Client: The target is a DUF934 domain-containing protein from Rhodobacterales.

Target sequence: MTQIVTSAGFTPDKFADAPLVSLAEYQGTGALLMSLEDEISEVAGHFDTLNLIVVPFPKSADGRGFSIARSLRELGFSGYLRARGHVLVDQFRAALRCGFDDVEISGEQAQRNPEAQWRAVPFDQSYQTRITNRDARP

Starting nanobody: QGQLVESGGGLVQPGGSLRLSCADAGDDFRWWNMAWYRQAPGKERELVARIGIFGFTEYADFVKGRFTISRDNAKSTLYLQMNSLKPEDTAMYYCAREQKYGNRPVYWGQGTRVTVSA

Co-folded model of the target and the binder:
Amino acid sequence: MTQIVTSAGFTPDKFADAPLVSLAEYQGTGALLMSLEDEISEVAGHFDTLNLIVVPFPKSADGRGFSIARSLRELGFSGYLRARGHVLVDQFRAALRCGFDDVEISGEQAQRNPEAQWRAVPFDQSYQTRITNRDARP
Amino acid sequence: QGQLVESGGGLVQPGGSLRLSCADAGDDFRWWNMAWYRQAPGKERELVARIGIFGFTEYADFVKGRFTISRDNAKSTLYLQMNSLKPEDTAMYYCAREQKYGNRPVYWGQGTRVTVSA
């Protein structure tokens, strides 16, 4: 139904059967599905029991998800971070740079934007954006 | 929260073998990167081996093919098969849950002792 996109292209979802719970319902196991209004400091209190946080993108123009990802990484979250929803192909590199490991898109978007488009996301002409092989491994 | 319990340590002669187990009482074992660390007296805790949720493994240089890390997600158990044991492998062995970036250990077991001597 949904498709996971990484820097390596379309990949299987290794978290497909992980329970996703809201912050209010989180009890120390499973994965967190954040609200865009969740307090980052409260989420940070759970970092040592979380290994996946999912940040919603209800619209592609909504930049809050990028700011949330940066804040989570700055506060020390070292697990898996996923952007779920309306993320455009040309937003993909920005998502990875903000700290997301992958993007979860609808099956409809995967049909409109097949794997090749995500792998062709803007050519890097700067030193700082060159990807090394060790950073590209899943 | 999950609880990690190591077992399988003991006294063994040089050249011998041991199989360590780490049982995870939590119900989310399969979604964690796992590792074995060891600590000899007077030394810092050091990585022995790790295994990720995708199955990718990494071994410390001193292992040199003697140890094999594995996991059984159905039994929520991490293993370390140790062959060709040497006296310098004598240590407390700990299993740990790790997060992806920096391979940051966030939870530790209590350890199992391995002693390799004649």

Consultant: All structures and outcomes here are model predictions, untested by experiment.

Client: What does K100R do in the binder's CDR3?

Consultant: K100 makes a salt bridge with target D101, a backbone hydrogen bond with S78 and contact with Y80. The variant ranks far worse, with no reliable pose. Arginine keeps the charge, so its bulkier tip may be the problem.

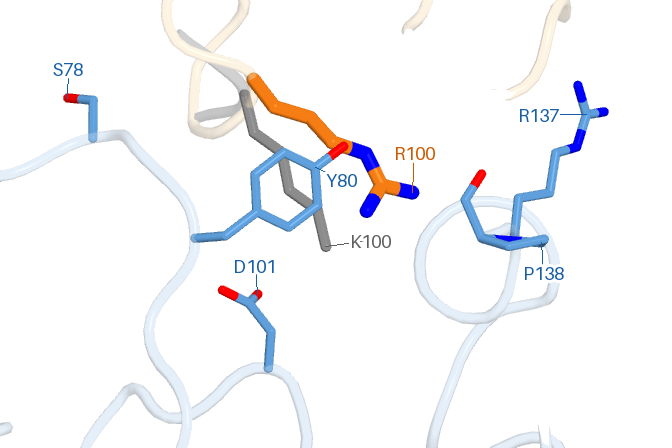
K100R overlaid near target S78, Y80 and D101, with the old side chain gray, the new orange and target residues blue. Only one of the repeated predictions is pictured each time, with dashes for its possible hydrogen bonds; a bond that most other predictions lack is treated as absent in the text.

Client: And W31Y+Q99G?

Consultant: In CDR1, W31 lies against target F15, D17, A18 and P19; in CDR3, Q99 hydrogen-bonds to the target backbone at F47 and L50. The predicted effect is strongly negative, and placement becomes uncertain. The smaller ring or the missing amide could be responsible.

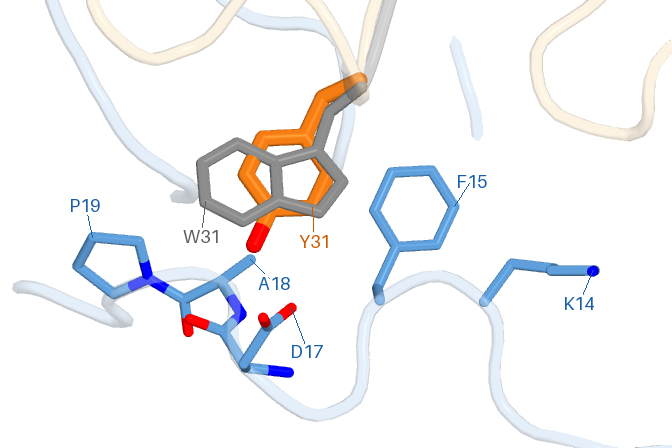
W31Y overlaid beside target F15, D17, A18 and P19.

Client: What about W32S+F56D?

Consultant: W32 rests on target T49, L50 and N51, while F56 in CDR2 grazes target R137. This is a much poorer predicted binder, without a dependable pose. Losing the tryptophan's packing seems the likelier cause.

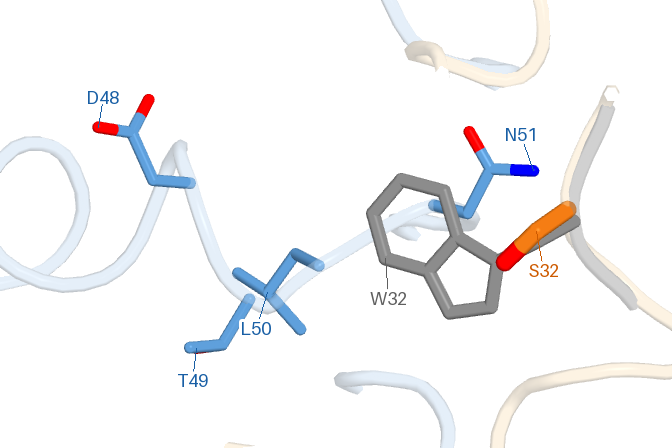
W32S overlaid near target T49, L50 and N51.

Client: How does K100S+R104H fare?

Consultant: K100 and R104 form salt bridges with target D101 and D48, respectively. It ranks far worse and cannot be placed reliably. Both replacements are shorter and largely uncharged, and may not reach those acids.

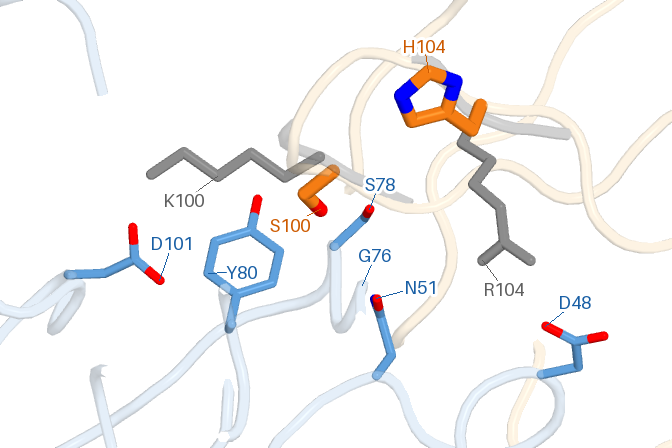
K100S+R104H overlaid near target D48, S78 and D101.

Client: And Y101A+R104S?

Consultant: Binder Y101 contacts target R73, S78 and D101, hydrogen-bonding to D101 and the S78 backbone; R104 pairs with target D48. Binding is expected to be much weaker. No trustworthy pose emerges, and either truncation could explain that.

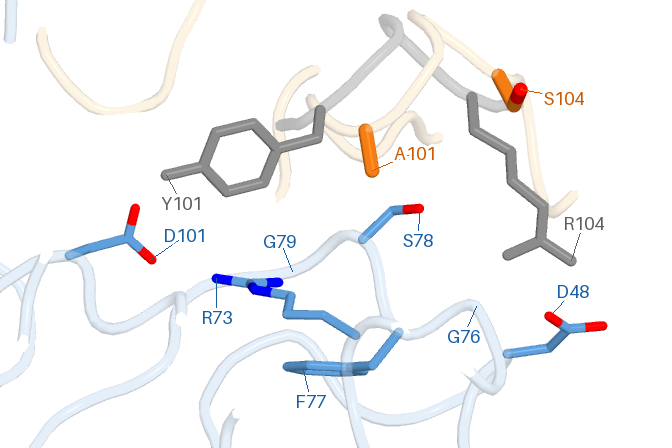
Y101A+R104S overlaid near target D48, R73 and D101.

Client: What about Y101R alone?

Consultant: It replaces the same ring against target R73, S78 and D101, and ranks far worse, with the pose unresolved. Arginine may pack less well and be repelled by target R73.

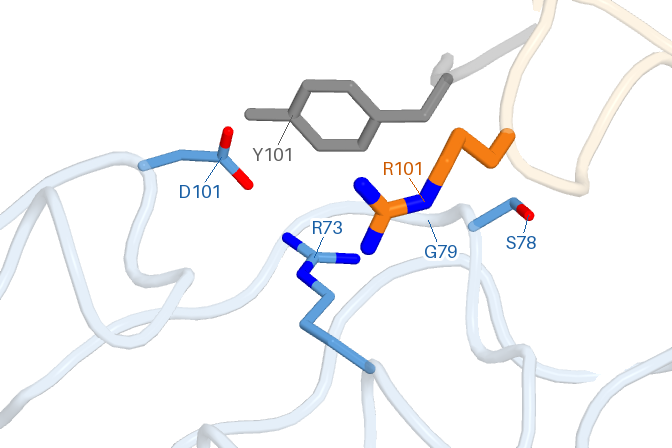
Y101R overlaid beside target R73, S78 and D101.

Client: What does F56S do?

Consultant: F56 only brushes target R137. The predicted effect is strongly positive, and this becomes the working design. S56 has no consistent contact, but W31 gains a hydrogen bond to the target's A16 backbone, I53 reaches target K14, and F54 trades target Y80 for P12. Removing the ring may let the neighbouring loops settle better.

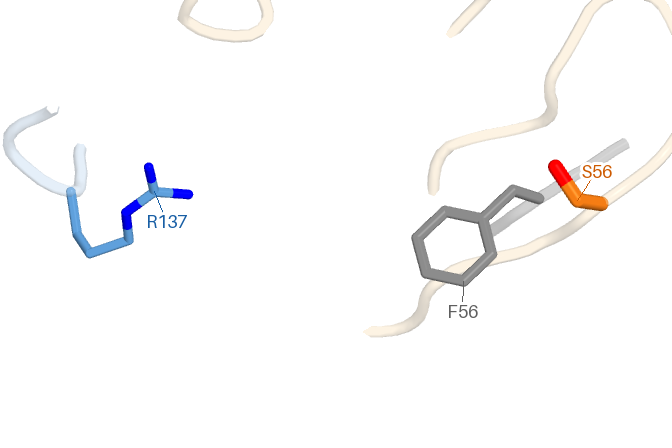
F56S near target R137.

Client: And F54D+K100N on that design?

Consultant: F54 sits against target P12 and K14, and K100 pairs with target D101. The variant ranks better, so both changes carry forward. D54 just skims K14. N100 keeps the S78 and Y80 contacts and hydrogen-bonds to D101, while R104 gains contact with target S78. The salt bridge at binder position 100 thus looks dispensable here, though neither change can take sole credit.

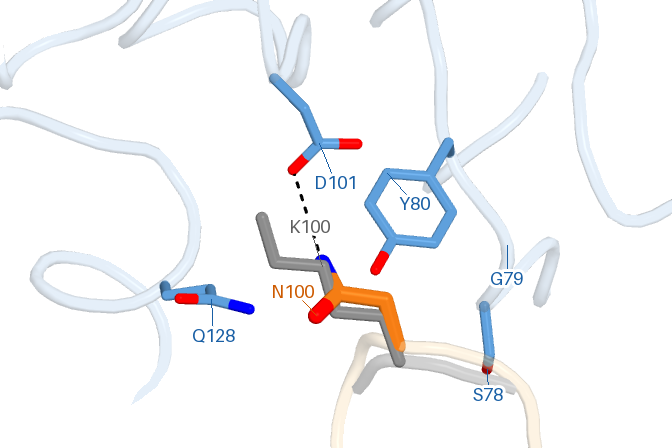
K100N among target S78, Y80 and D101.

Client: How about N33S+I53Q?

Consultant: N33 in CDR1 hydrogen-bonds to target Y80, and I53 in CDR2 nestles against target K14, F15 and Y80. The result is a far poorer predicted binder. S33 has no stable contact, and Q53 hardly reaches K14 and F15. Both let go of Y80, which plausibly contributes.

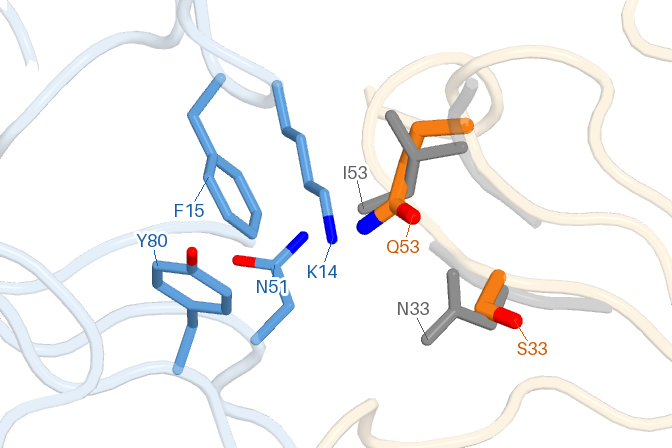
N33S+I53Q near target K14, F15 and Y80.

Client: And W31L+N33I?

Consultant: W31 covers the target loop from F15 to P19, and N33 bonds to target Y80. This ranks far worse. L31 keeps F15 and A18 and reaches target G30 and A31, but loses A16, D17 and P19; I33 only grazes target N51. N100 picks up target N51 and G79, while R104 leaves S78. The new contacts apparently cannot make up for those lost.

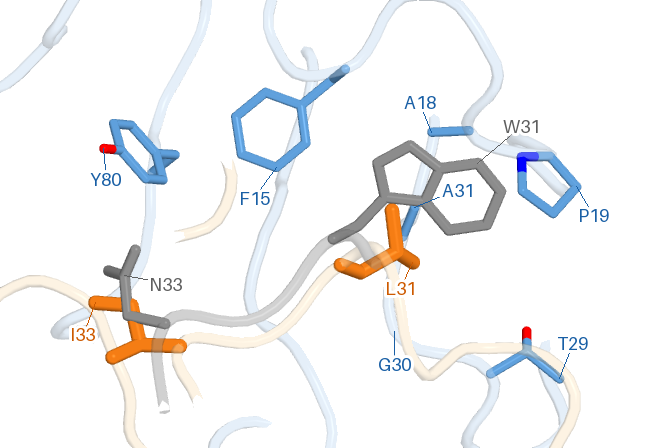
W31L+N33I near target F15, A18, G30 and Y80.

Client: What does W31S do by itself?

Consultant: It replaces the ring that lies on that loop and bonds to the target's A16 backbone. The predicted effect is strongly negative, with no credible pose. Serine is probably too small to cover this surface.

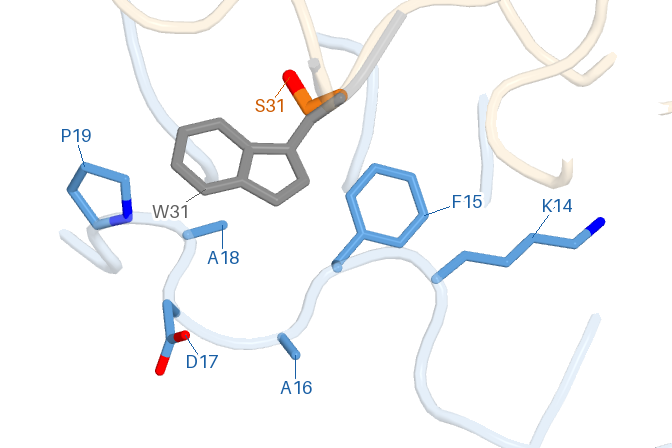
W31S overlaid on the target loop from K14 to P19.

Client: And W31F+R104H?

Consultant: W31 has those same contacts, and R104 engages target D48 and S78. The variant is expected to bind much more weakly, and its placement is uncertain. Phenylalanine lacks tryptophan's hydrogen-bond donor and histidine is mostly neutral; either could matter.

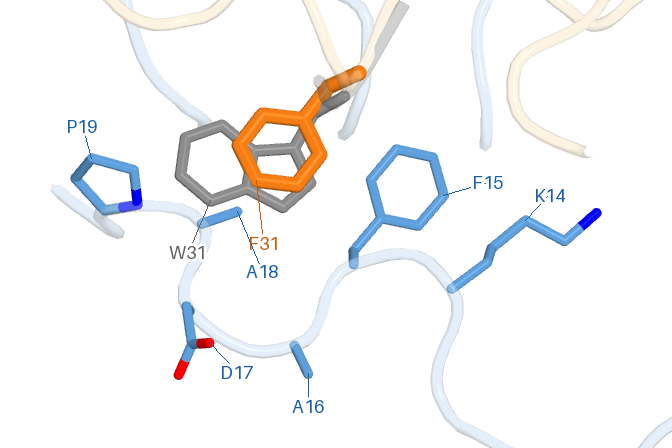
W31F beside target F15, A16 and P19.

Client: What about D27S+N100K?

Consultant: D27 in CDR1 lightly touches target T29, while N100 contacts target S78, Y80 and D101. This is a better predicted binder and becomes the working design. S27 remains peripheral, and the restored lysine regains its salt bridge with D101. That may explain the gain, but D27S could contribute too.

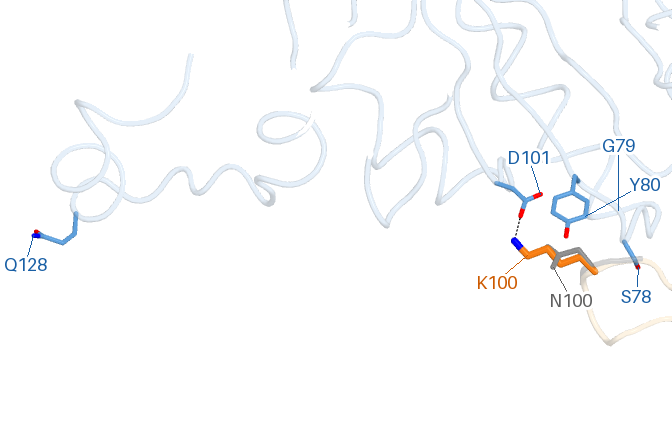
N100K among target S78, Y80 and D101.

Client: And Q99K?

Consultant: Q99 bonds to the target backbone at F47 and L50 and rests on S78 and G79. The variant ranks worse and is not kept. K99 retains both bonds and the S78 contact but loses G79. Binder D28 also loses target T29 and G30, and W32 loses target T49, suggesting that the longer, charged side chain shifts CDR1's fit.

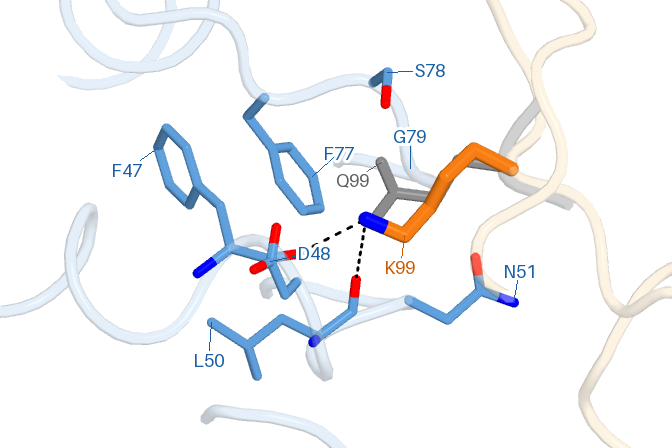
Q99K near target F47, L50, S78 and G79.

Client: How does W31N+I53Y fare?

Consultant: W31 spans target F15 to P19, and I53 meets target K14, F15 and Y80. The predicted effect is strongly negative, leaving no reliable pose. Asparagine probably offers too little surface, and tyrosine may crowd its site.

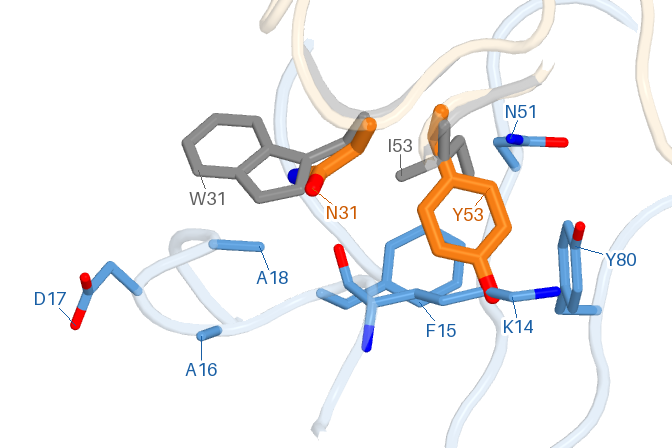
W31N+I53Y overlaid near target K14, F15, A18 and Y80.

Client: Which design ranks best overall?

Consultant: The one carrying D27S+F54D+F56S, with lysine back at position 100. It ranks far better than the start, and its interface is confidently predicted.

Its sequence: QGQLVESGGGLVQPGGSLRLSCADAGSDFRWWNMAWYRQAPGKERELVARIGIDGSTEYADFVKGRFTISRDNAKSTLYLQMNSLKPEDTAMYYCAREQKYGNRPVYWGQGTRVTVSA

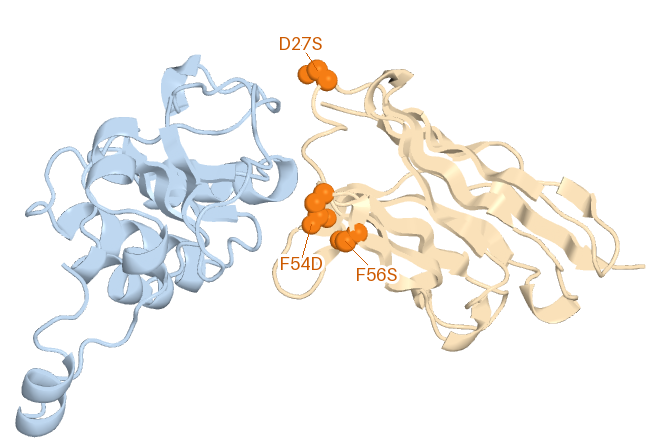
The whole final complex, target pale blue and binder pale orange, with side chains that differ from the start as orange spheres.

Client: What does this target want from a binder?

Consultant: The predictions favor tryptophan at binder position 31, covering the target's F15 to P19 loop. In CDR3 they favor glutamine at 99 for the target backbone, tyrosine at 101 beside target R73, and lysine at 100 for target D101, with asparagine tolerated.

They also support aromatic W32 on target T49 to N51, polar N33 and hydrophobic I53 at target Y80, and positive R104 at target D48, though that evidence comes only from paired changes. At the edge, serine outranks phenylalanine at binder position 56.

Avoid shrinking binder W31, putting lysine at 99, or putting arginine at 100 or 101, despite the nearby target acid.